Researcher: How can an antibody grip a surface of strands and helix where aromatic rings lie among polar and charged side chains? That is the problem posed by this site on a DRBM domain-containing protein from Lactarius akahatsu.

The target sequence is: MSCPVDPVRDLNNYLQGHSRGNLTTLLSWETTQQGPPHQVMHYATAKFQGQGIGYGNGLSKGMAKAMATAEALQYLRQMYPN

The starting antibody Fv is: VH: QVQLQESGPGLVAPSQSLSITCTVSGFSLTLAKVNWVRQPPGKGLEWLGMIDFFGTTTYNSALKSRLSISKDNSKSQVFLKMNSLHTDDTARYYCARMERGSLDYWGQGTTVTVSS VL: DIVLTQSPASLSASVGETVTITCRASGNIKNILAWYQQKQGKSPQLLVYYASTLADGVPSRFSGSGSGTQYSLKINSLQPDDFGSYYCQHYDKKLTFGGGTKLEIK

Predicted complex (target, then binder):
């Protein structure tokens, strides 16, 4: 699979373009951060039905969420294909 | 509530194969990754391998040639098979659920002894 | 592959004391580190994930810390129920465990 340019947009398009709005209500994200003030690392989990299906980390919250979202999208495409 | 339970043969002869079943409840195998870990008597924990949401497996490199992990989502079962056993494979074998890269629920384990 | 080195291999301490167990990684593991407690004859139980986040139901006298390659588990006010073995663990495609630390309570 190619490397996504914008996983959040790609997920939104997947959810809307495939009439999968009910899946949206089963998705949620959580983030944490850790490390000293000069080296903070962010962690994100994309959850589906309360279970983690995508994980990410990065130097910003946005990077961590994007990585987790890319994994979650791969899960959803495979479990709920067209 | 989440539970995992291992069931295995107990005693197995050298050169034979080991088969262990992990039965899970309280979660779906399509929403979780499951890992196998063993512990020889008096020794530490050794990771064996993992099976993901889709049935894709990853194994401990040192044991890969002898291991096979599979699952049946509808039966809520994960299977471990190890071939060409030797006495060093005597251990307690665990299955465990993965969340956030850590193992948040473990089975009670089943002891397998490899001996003549 | 990452190697985790725990120290000490064993220690003894009295009820009420505070102990610290360390886990050193062969490379930067970016706080992707878990700690487990294994009581004699029982399965391991998750104590800490992401280096410092306590798992649900774990008493606040347990705490994890560290970054980069150096991590620690601290147990304040040891209770009789705390004896057993402690393991650190990292995940990056594959799981790796530390060698363990055996804690004996007197």
């Amino acid at each position: 699979m190619s490397c996504p340019v914008d996983p959040v947009r790609d997920l939104n398009n997947y959810l809307q373009g495939h009439s999968r709005g009910n899946l949206t209500t089963l998705l949620s994200w959580e983030t944490t951060q850790q490390g000293p003030p000069h080296q903070v690392m962010h962690y994100a989990t994309a959850k589906f039905q309360g279970q983690g299906i995508g994980y990410g980390n990065g130097l910003s919250k946005g990077m961590a969420k994007a990585m987790a979202t890319a994994e979650a999208l791969q899960y959803l495409r495979q479990m709920y294909p067209n | 509530q989440v539970q995992l339970q291992e069931s295995g043969p107990g005693l197995v002869a050298p050169s034979q194969s080991l088969s262990i079943t992990c039965t899970v409840s309280g979660f779906s195998l399509t929403l979780a990754k499951v890992n196998w870990v063993r512990q020889p008597p008096g020794k530490g924990l050794e990771w064996l391998g993992m099976i993901d949401f889709f049935g894709t497996t990853t194994y401990n490199s040192a044991l890969k040639s002898r291991l096979s992990i599979s699952k049946d989502n509808s039966k809520s079962q994960v299977f471990l098979k190890m071939n060409s056993l030797h006495t060093d494979d005597t251990a307690r074998y665990y299955c465990a659920r993965m969340e956030r890269g850590s193992l948040d629920y473990w089975g009670q384990g089943t002891t397998v002894t490899v001996s003549s | 592959d990452i190697v985790l080195t725990q120290s000490p291999a064993s220690l003894s301490a009295s009820v009420g004391e505070t102990v610290t167990i360390t886990c050193r990684a062969s490379g930067n593991i970016k706080n992707i580190l878990a700690w487990y407690q294994q009581k004699q004859g029982k399965s391991p139980q998750l104590l800490v994930y992401y280096a410092s986040t306590l798992a649900d139901g774990v008493p606040s006298r347990f705490s994890g810390s560290g970054s980069g390659t150096q991590y620690s588990l601290k147990i304040n006010s040891l209770q009789p129920d705390d004896f057993g073995s402690y393991y650190c663990q990292h995940y990056d495609k594959k799981l790796t465990f530390g060698g363990g630390t055996k804690l004996e309570i007197k």

Modeller: The structures and binding effects are all computed, and none has been tested experimentally. Numbering runs sequentially along each chain, without an antibody scheme.

Researcher: Would heavy-chain L31I hurt the binder's grip?

Modeller: Yes, predicted binding weakens greatly. The leucine in CDR-H1 rests against target Q49 and Q51, whereas the variant has no reliable placement. Isoleucine is the same size but branches nearer the backbone, so shape may matter here.

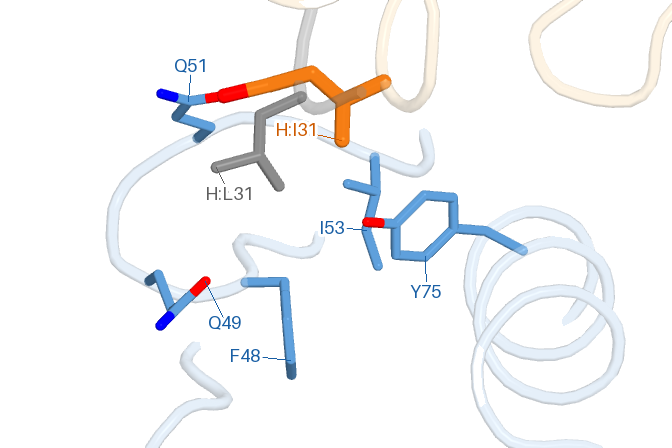
Heavy-chain L31I near target F48, Q49, Q51 and Y75, with the old side chain gray, the new one orange and target residues blue. Each close-up shows one of several predicted models, with close polar atoms joined by dashes; the description keeps to bonds found in a majority of the models.

Researcher: What is the expected effect of heavy-chain R97N?

Modeller: Little change is expected, so the parent sequence, our best so far, stays. This CDR-H3 arginine only grazes target Q51, which may explain why it can be spared. Asparagine makes no lasting contact, while heavy-chain L31 gains packing against target Y75.

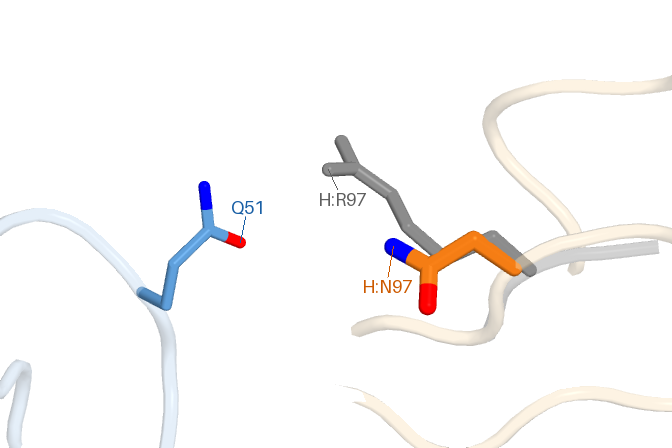
Heavy-chain R97N beside target Q51.

Researcher: Does heavy-chain T30Y push affinity up or down?

Modeller: Far down, in the prediction. This CDR-H1 threonine hydrogen-bonds through its backbone to target Y75. Tyrosine has the same backbone yet yields no convincing complex, perhaps because its ring cannot be accommodated.

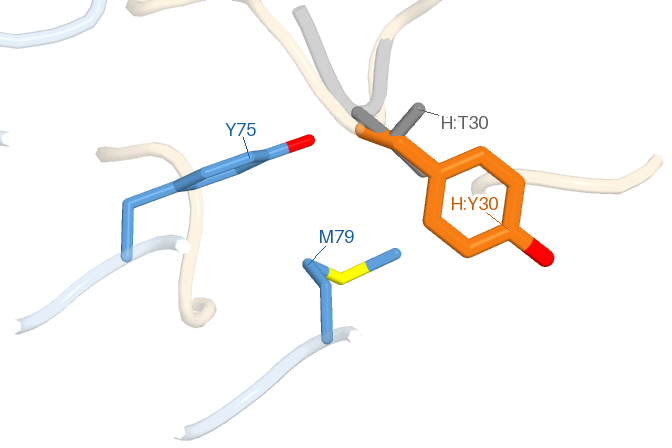
Heavy-chain T30Y beside target Y75 and M79.

Researcher: Rate heavy-chain F53L as a modification.

Modeller: Very harmful to predicted binding. The CDR-H2 phenylalanine lies against target Y75, and with leucine the binding arrangement becomes uncertain. Hydrophobicity alone may not replace a flat ring.

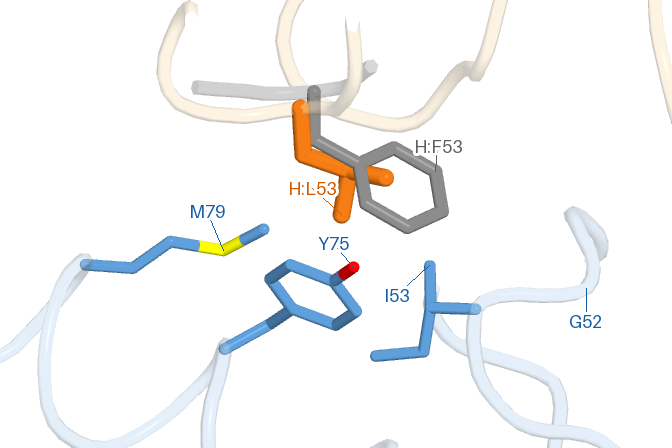
Heavy-chain F53L near target G52, I53, Y75 and M79.

Researcher: Would heavy-chain T57A loosen the grip?

Modeller: No, it improves predicted binding and enters the parent sequence. Neither threonine nor alanine at this CDR-H2 position steadily touches the target, so the contacts do not explain the gain.

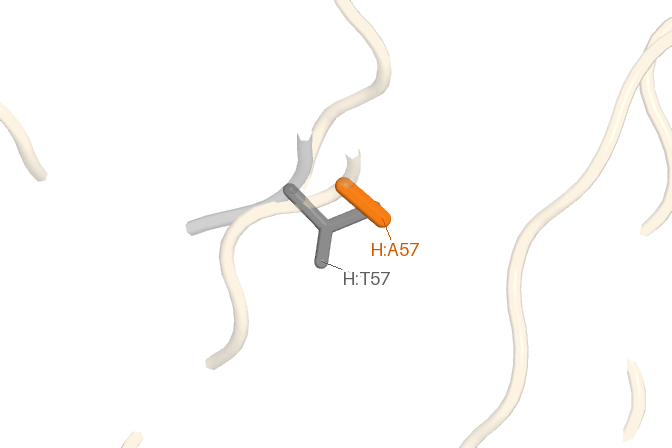
Heavy-chain T57A, with no target residue close enough to draw.

Researcher: What should I expect from heavy-chain F54I/R97G?

Modeller: Binding is expected to fall sharply. F54 in CDR-H2 covers the target's helical Y75, Q78 and M79, while heavy-chain R97 brushes target Q51. The variant cannot be placed with confidence. Losing the ring or loosening CDR-H3 with glycine could each contribute.

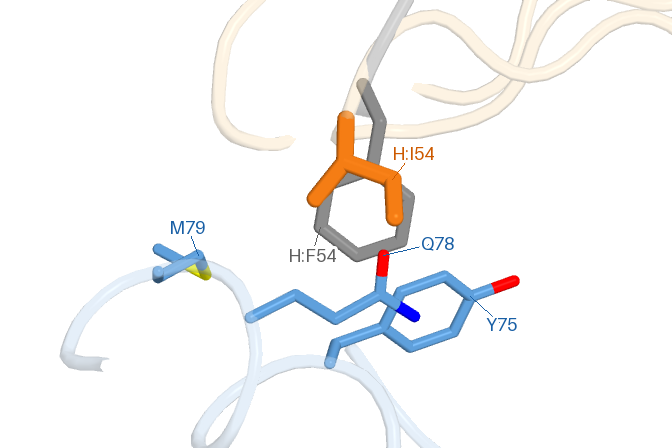
Heavy-chain F54I near target Y75, Q78 and M79.

Researcher: Which way does heavy-chain F54S move affinity?

Modeller: Steeply down, as modelled, with no dependable pose. Small, polar serine is a poor substitute for a ring against target Y75, Q78 and M79. This lone substitution suggests that the phenylalanine's broad packing matters.

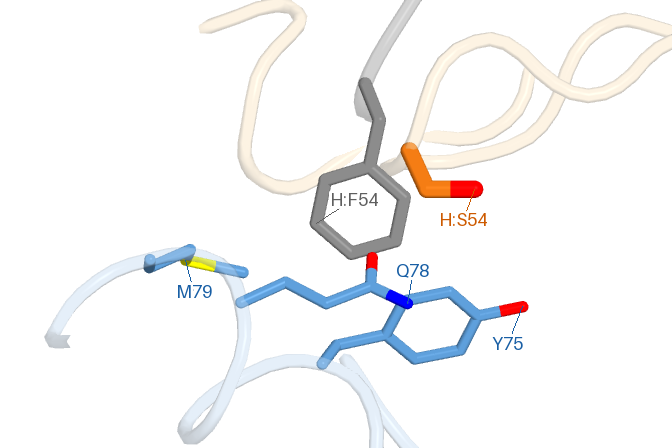
Heavy-chain F54S near target Y75, Q78 and M79.

Researcher: How do you rate heavy-chain K33R/E99D?

Modeller: Very harmful, the prediction suggests, leaving the binder's position unresolved. In the parent sequence, K33 in CDR-H1 has no stable target contact, and E99 in CDR-H3 hydrogen-bonds to target Y55. Both charges are preserved, so aspartate's shorter reach or arginine's larger head may be responsible.

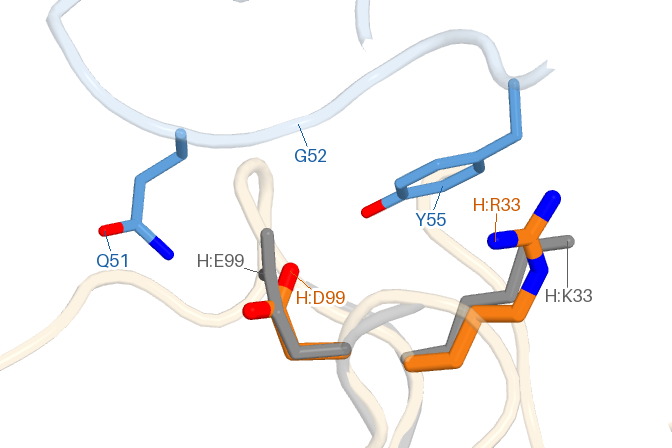
Heavy-chain K33R/E99D laid onto the earlier design's pose, near target Q51, G52 and Y55.

Researcher: Would heavy-chain F53E weaken the hold?

Modeller: Yes, predicted binding is far weaker, and no clear pose emerges. In the current parent sequence, the phenylalanine nestles against target I53 and Y75. Burying a carboxylate there would probably strip away its water without offering a compensating charge.

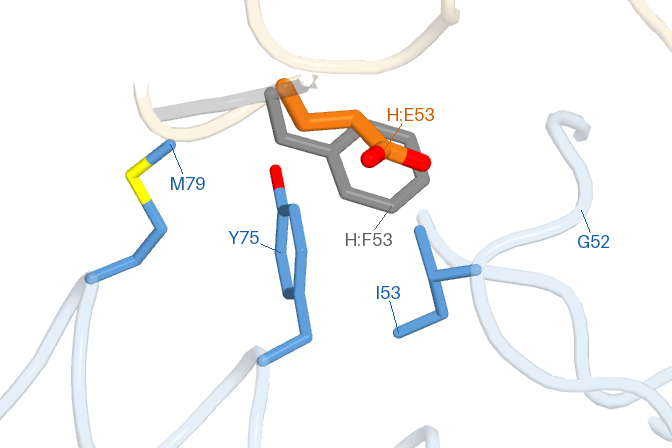
Heavy-chain F53E laid onto the earlier design's pose, near target G52, I53, Y75 and M79.

Researcher: What is expected of heavy-chain R97P/light-chain Y50G?

Modeller: Binding is expected to diminish greatly. The arginine only skims target Q51, while the CDR-L2 tyrosine presses against target Y43. The variant gives no trustworthy complex. Proline may distort CDR-H3 and glycine removes an aromatic surface, but their effects cannot be separated.

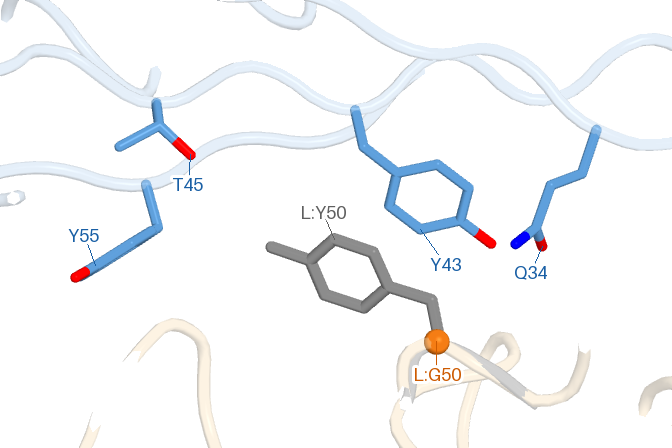
Light-chain Y50G laid onto the earlier design's pose, near target Q34, Y43, T45 and Y55.

Researcher: Does affinity rise or fall with heavy-chain F53Y?

Modeller: Predicted affinity falls a long way. Phenylalanine sits against target I53 and Y75, and merely adding a hydroxyl leaves the pose in doubt. Together with leucine and glutamate, this suggests a snug site suited to a nonpolar ring.

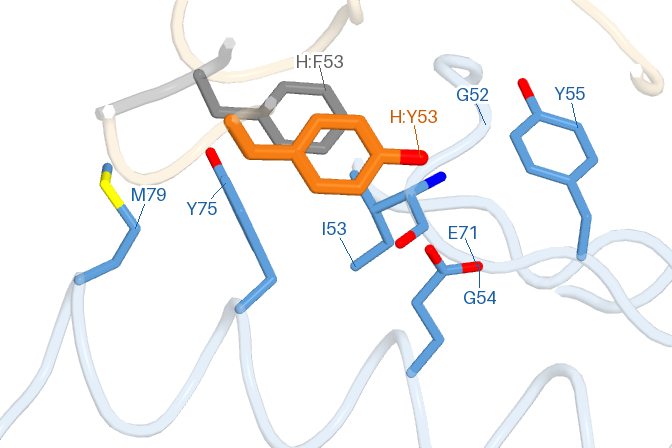
Heavy-chain F53Y among target residues including I53, Y55, E71 and Y75.

Researcher: Rate heavy-chain T30W for binding.

Modeller: Strongly harmful, as computed. Threonine now touches target M79 besides making its backbone bond to target Y75, while the tryptophan variant finds no assured placement. As with tyrosine, crowding is a plausible cause.

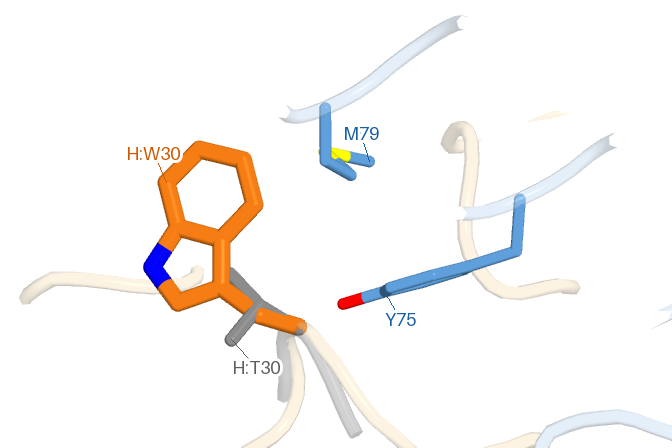
Heavy-chain T30W beside target Y75 and M79.

Researcher: Would heavy-chain G101Q/light-chain I32P hurt the grip?

Modeller: No, predicted binding improves, and both substitutions are carried forward. The CDR-H3 glycine has no steady contact, but glutamine lies against target Y55. In CDR-L1, isoleucine scarcely reaches target N57, whereas proline meets target Y43 and Y55.

Heavy-chain E99 moves its hydrogen bond from target Y55 to the backbone of target G52, and heavy-chain R100 leaves target Y55. Light-chain Y50 gains packing with target T32 and a hydrogen bond to target T45. Better coverage of the strands may explain the gain, though neither substitution can be credited alone.

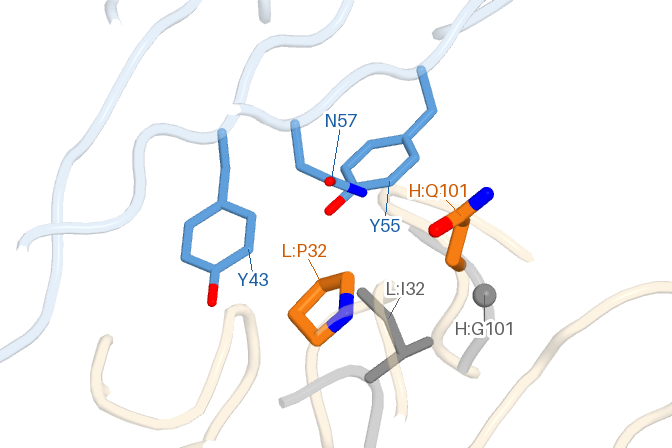
Heavy-chain G101Q/light-chain I32P near target Y43, Y55 and N57.

Researcher: What effect is expected from light-chain L95W?

Modeller: It is expected to enhance binding, and it joins the parent sequence. Neither residue at this CDR-L3 position keeps contact with the target, and light-chain Y50 loses packing against target Y55. The contacts leave this improvement unexplained.

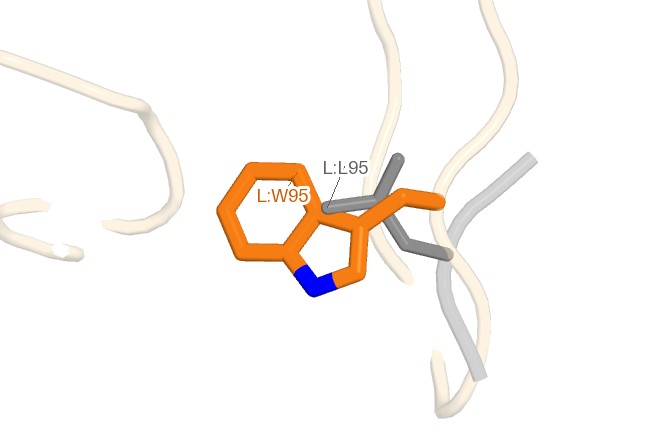
Light-chain L95W, with no target residue near enough to show.

Researcher: Does heavy-chain L31D/light-chain A51L send affinity up or down?

Modeller: Far down, by prediction. Heavy-chain L31 lies against target F48, Q49 and Q51. Aspartate keeps only Q51 of these and adds a hydrogen bond to target Y75. In CDR-L2, alanine fits against target Q34, whereas leucine merely brushes target Q34 and Y43.

Light-chain T53 gains a hydrogen bond to target Q34, but heavy-chain F54 loses target M79, and light-chain N31 and P32 stop packing against target Y55. The new bonds apparently cannot repay the lost packing, and either substitution could be responsible.

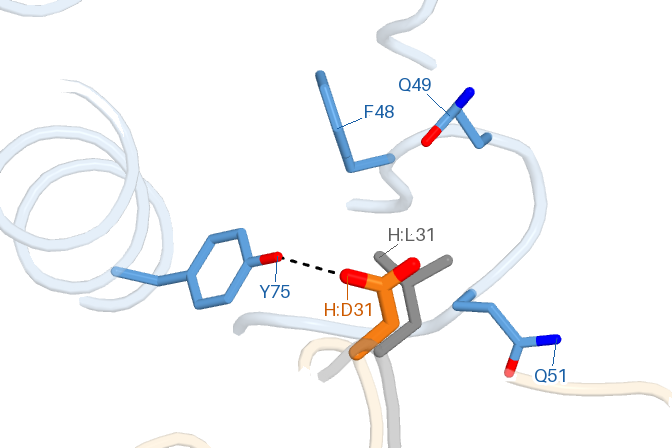
Heavy-chain L31D near target F48, Q49, Q51 and Y75.

Researcher: How would you rate light-chain P32F?

Modeller: Very harmful to modelled binding. Proline touches target Y43 and Y55, while phenylalanine touches target Y43 and N57. Heavy-chain Q101 and R100 lose packing against target Y55 and E30 respectively, and heavy-chain R97 loses a hydrogen bond to target Q51. Hydrogen bonds return between heavy-chain E99 and target Y55, and between light-chain T53 and target Q34. The larger ring may shift the fit of both chains.

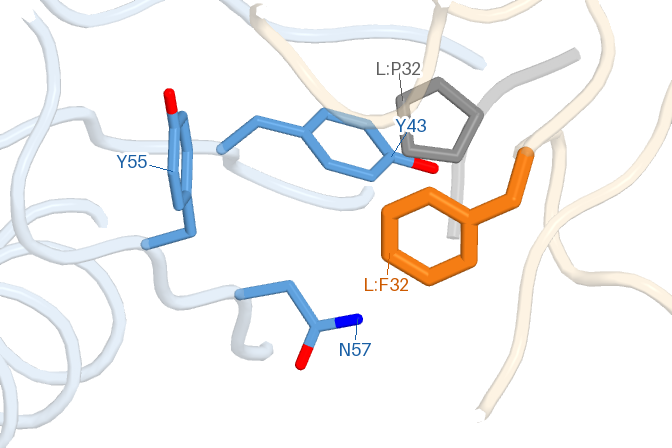
Light-chain P32F near target Y43, Y55 and N57.

Researcher: Which design comes out best overall?

Modeller: The one with heavy-chain T57A/G101Q and light-chain I32P/L95W. Its predicted binding is far better than the starting design's, and its interface is modelled with confidence.

Its sequence is: VH: QVQLQESGPGLVAPSQSLSITCTVSGFSLTLAKVNWVRQPPGKGLEWLGMIDFFGTATYNSALKSRLSISKDNSKSQVFLKMNSLHTDDTARYYCARMERQSLDYWGQGTTVTVSS VL: DIVLTQSPASLSASVGETVTITCRASGNIKNPLAWYQQKQGKSPQLLVYYASTLADGVPSRFSGSGSGTQYSLKINSLQPDDFGSYYCQHYDKKWTFGGGTKLEIK

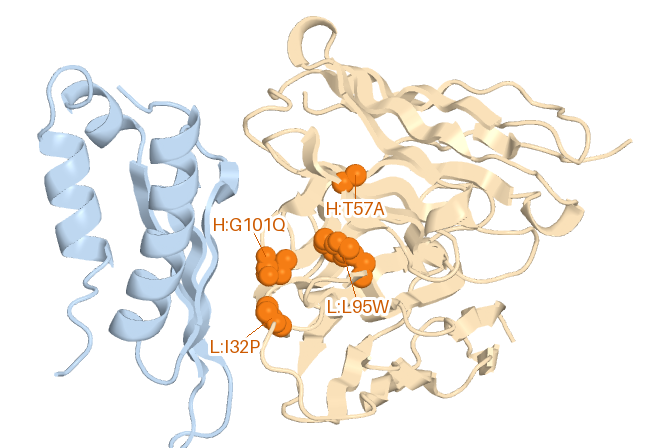
The whole final complex, with the target pale blue, the binder pale orange and side chains that differ from the start as orange spheres.

Researcher: What does this target want from a binder?

Modeller: The predictions favor phenylalanines at heavy-chain 53 and 54, together covering target I53, Y75, Q78 and M79. Nearby, they favor compact threonine at heavy-chain 30 and leucine at heavy-chain 31, the latter against target F48, Q49 and Q51.

On the strands, they favor heavy-chain Q101 paired with light-chain P32 around target Y55, and aromatic light-chain Y50 against target Y43. Polar contacts complete the interface: heavy-chain R100 forms a salt bridge with target E30, heavy-chain E99 bonds to the backbone of target G52, and light-chain N31 and S52 bond to target N57 and Q34 respectively. Heavy-chain A57 and light-chain W95 are favored without steady contacts.

The predictions argue against large rings at heavy-chain 30 or light-chain 32, and against trading close packing for charged or small polar groups. Even conservative substitutions, such as heavy-chain L31I or F53Y, are predicted to cost much of the grip.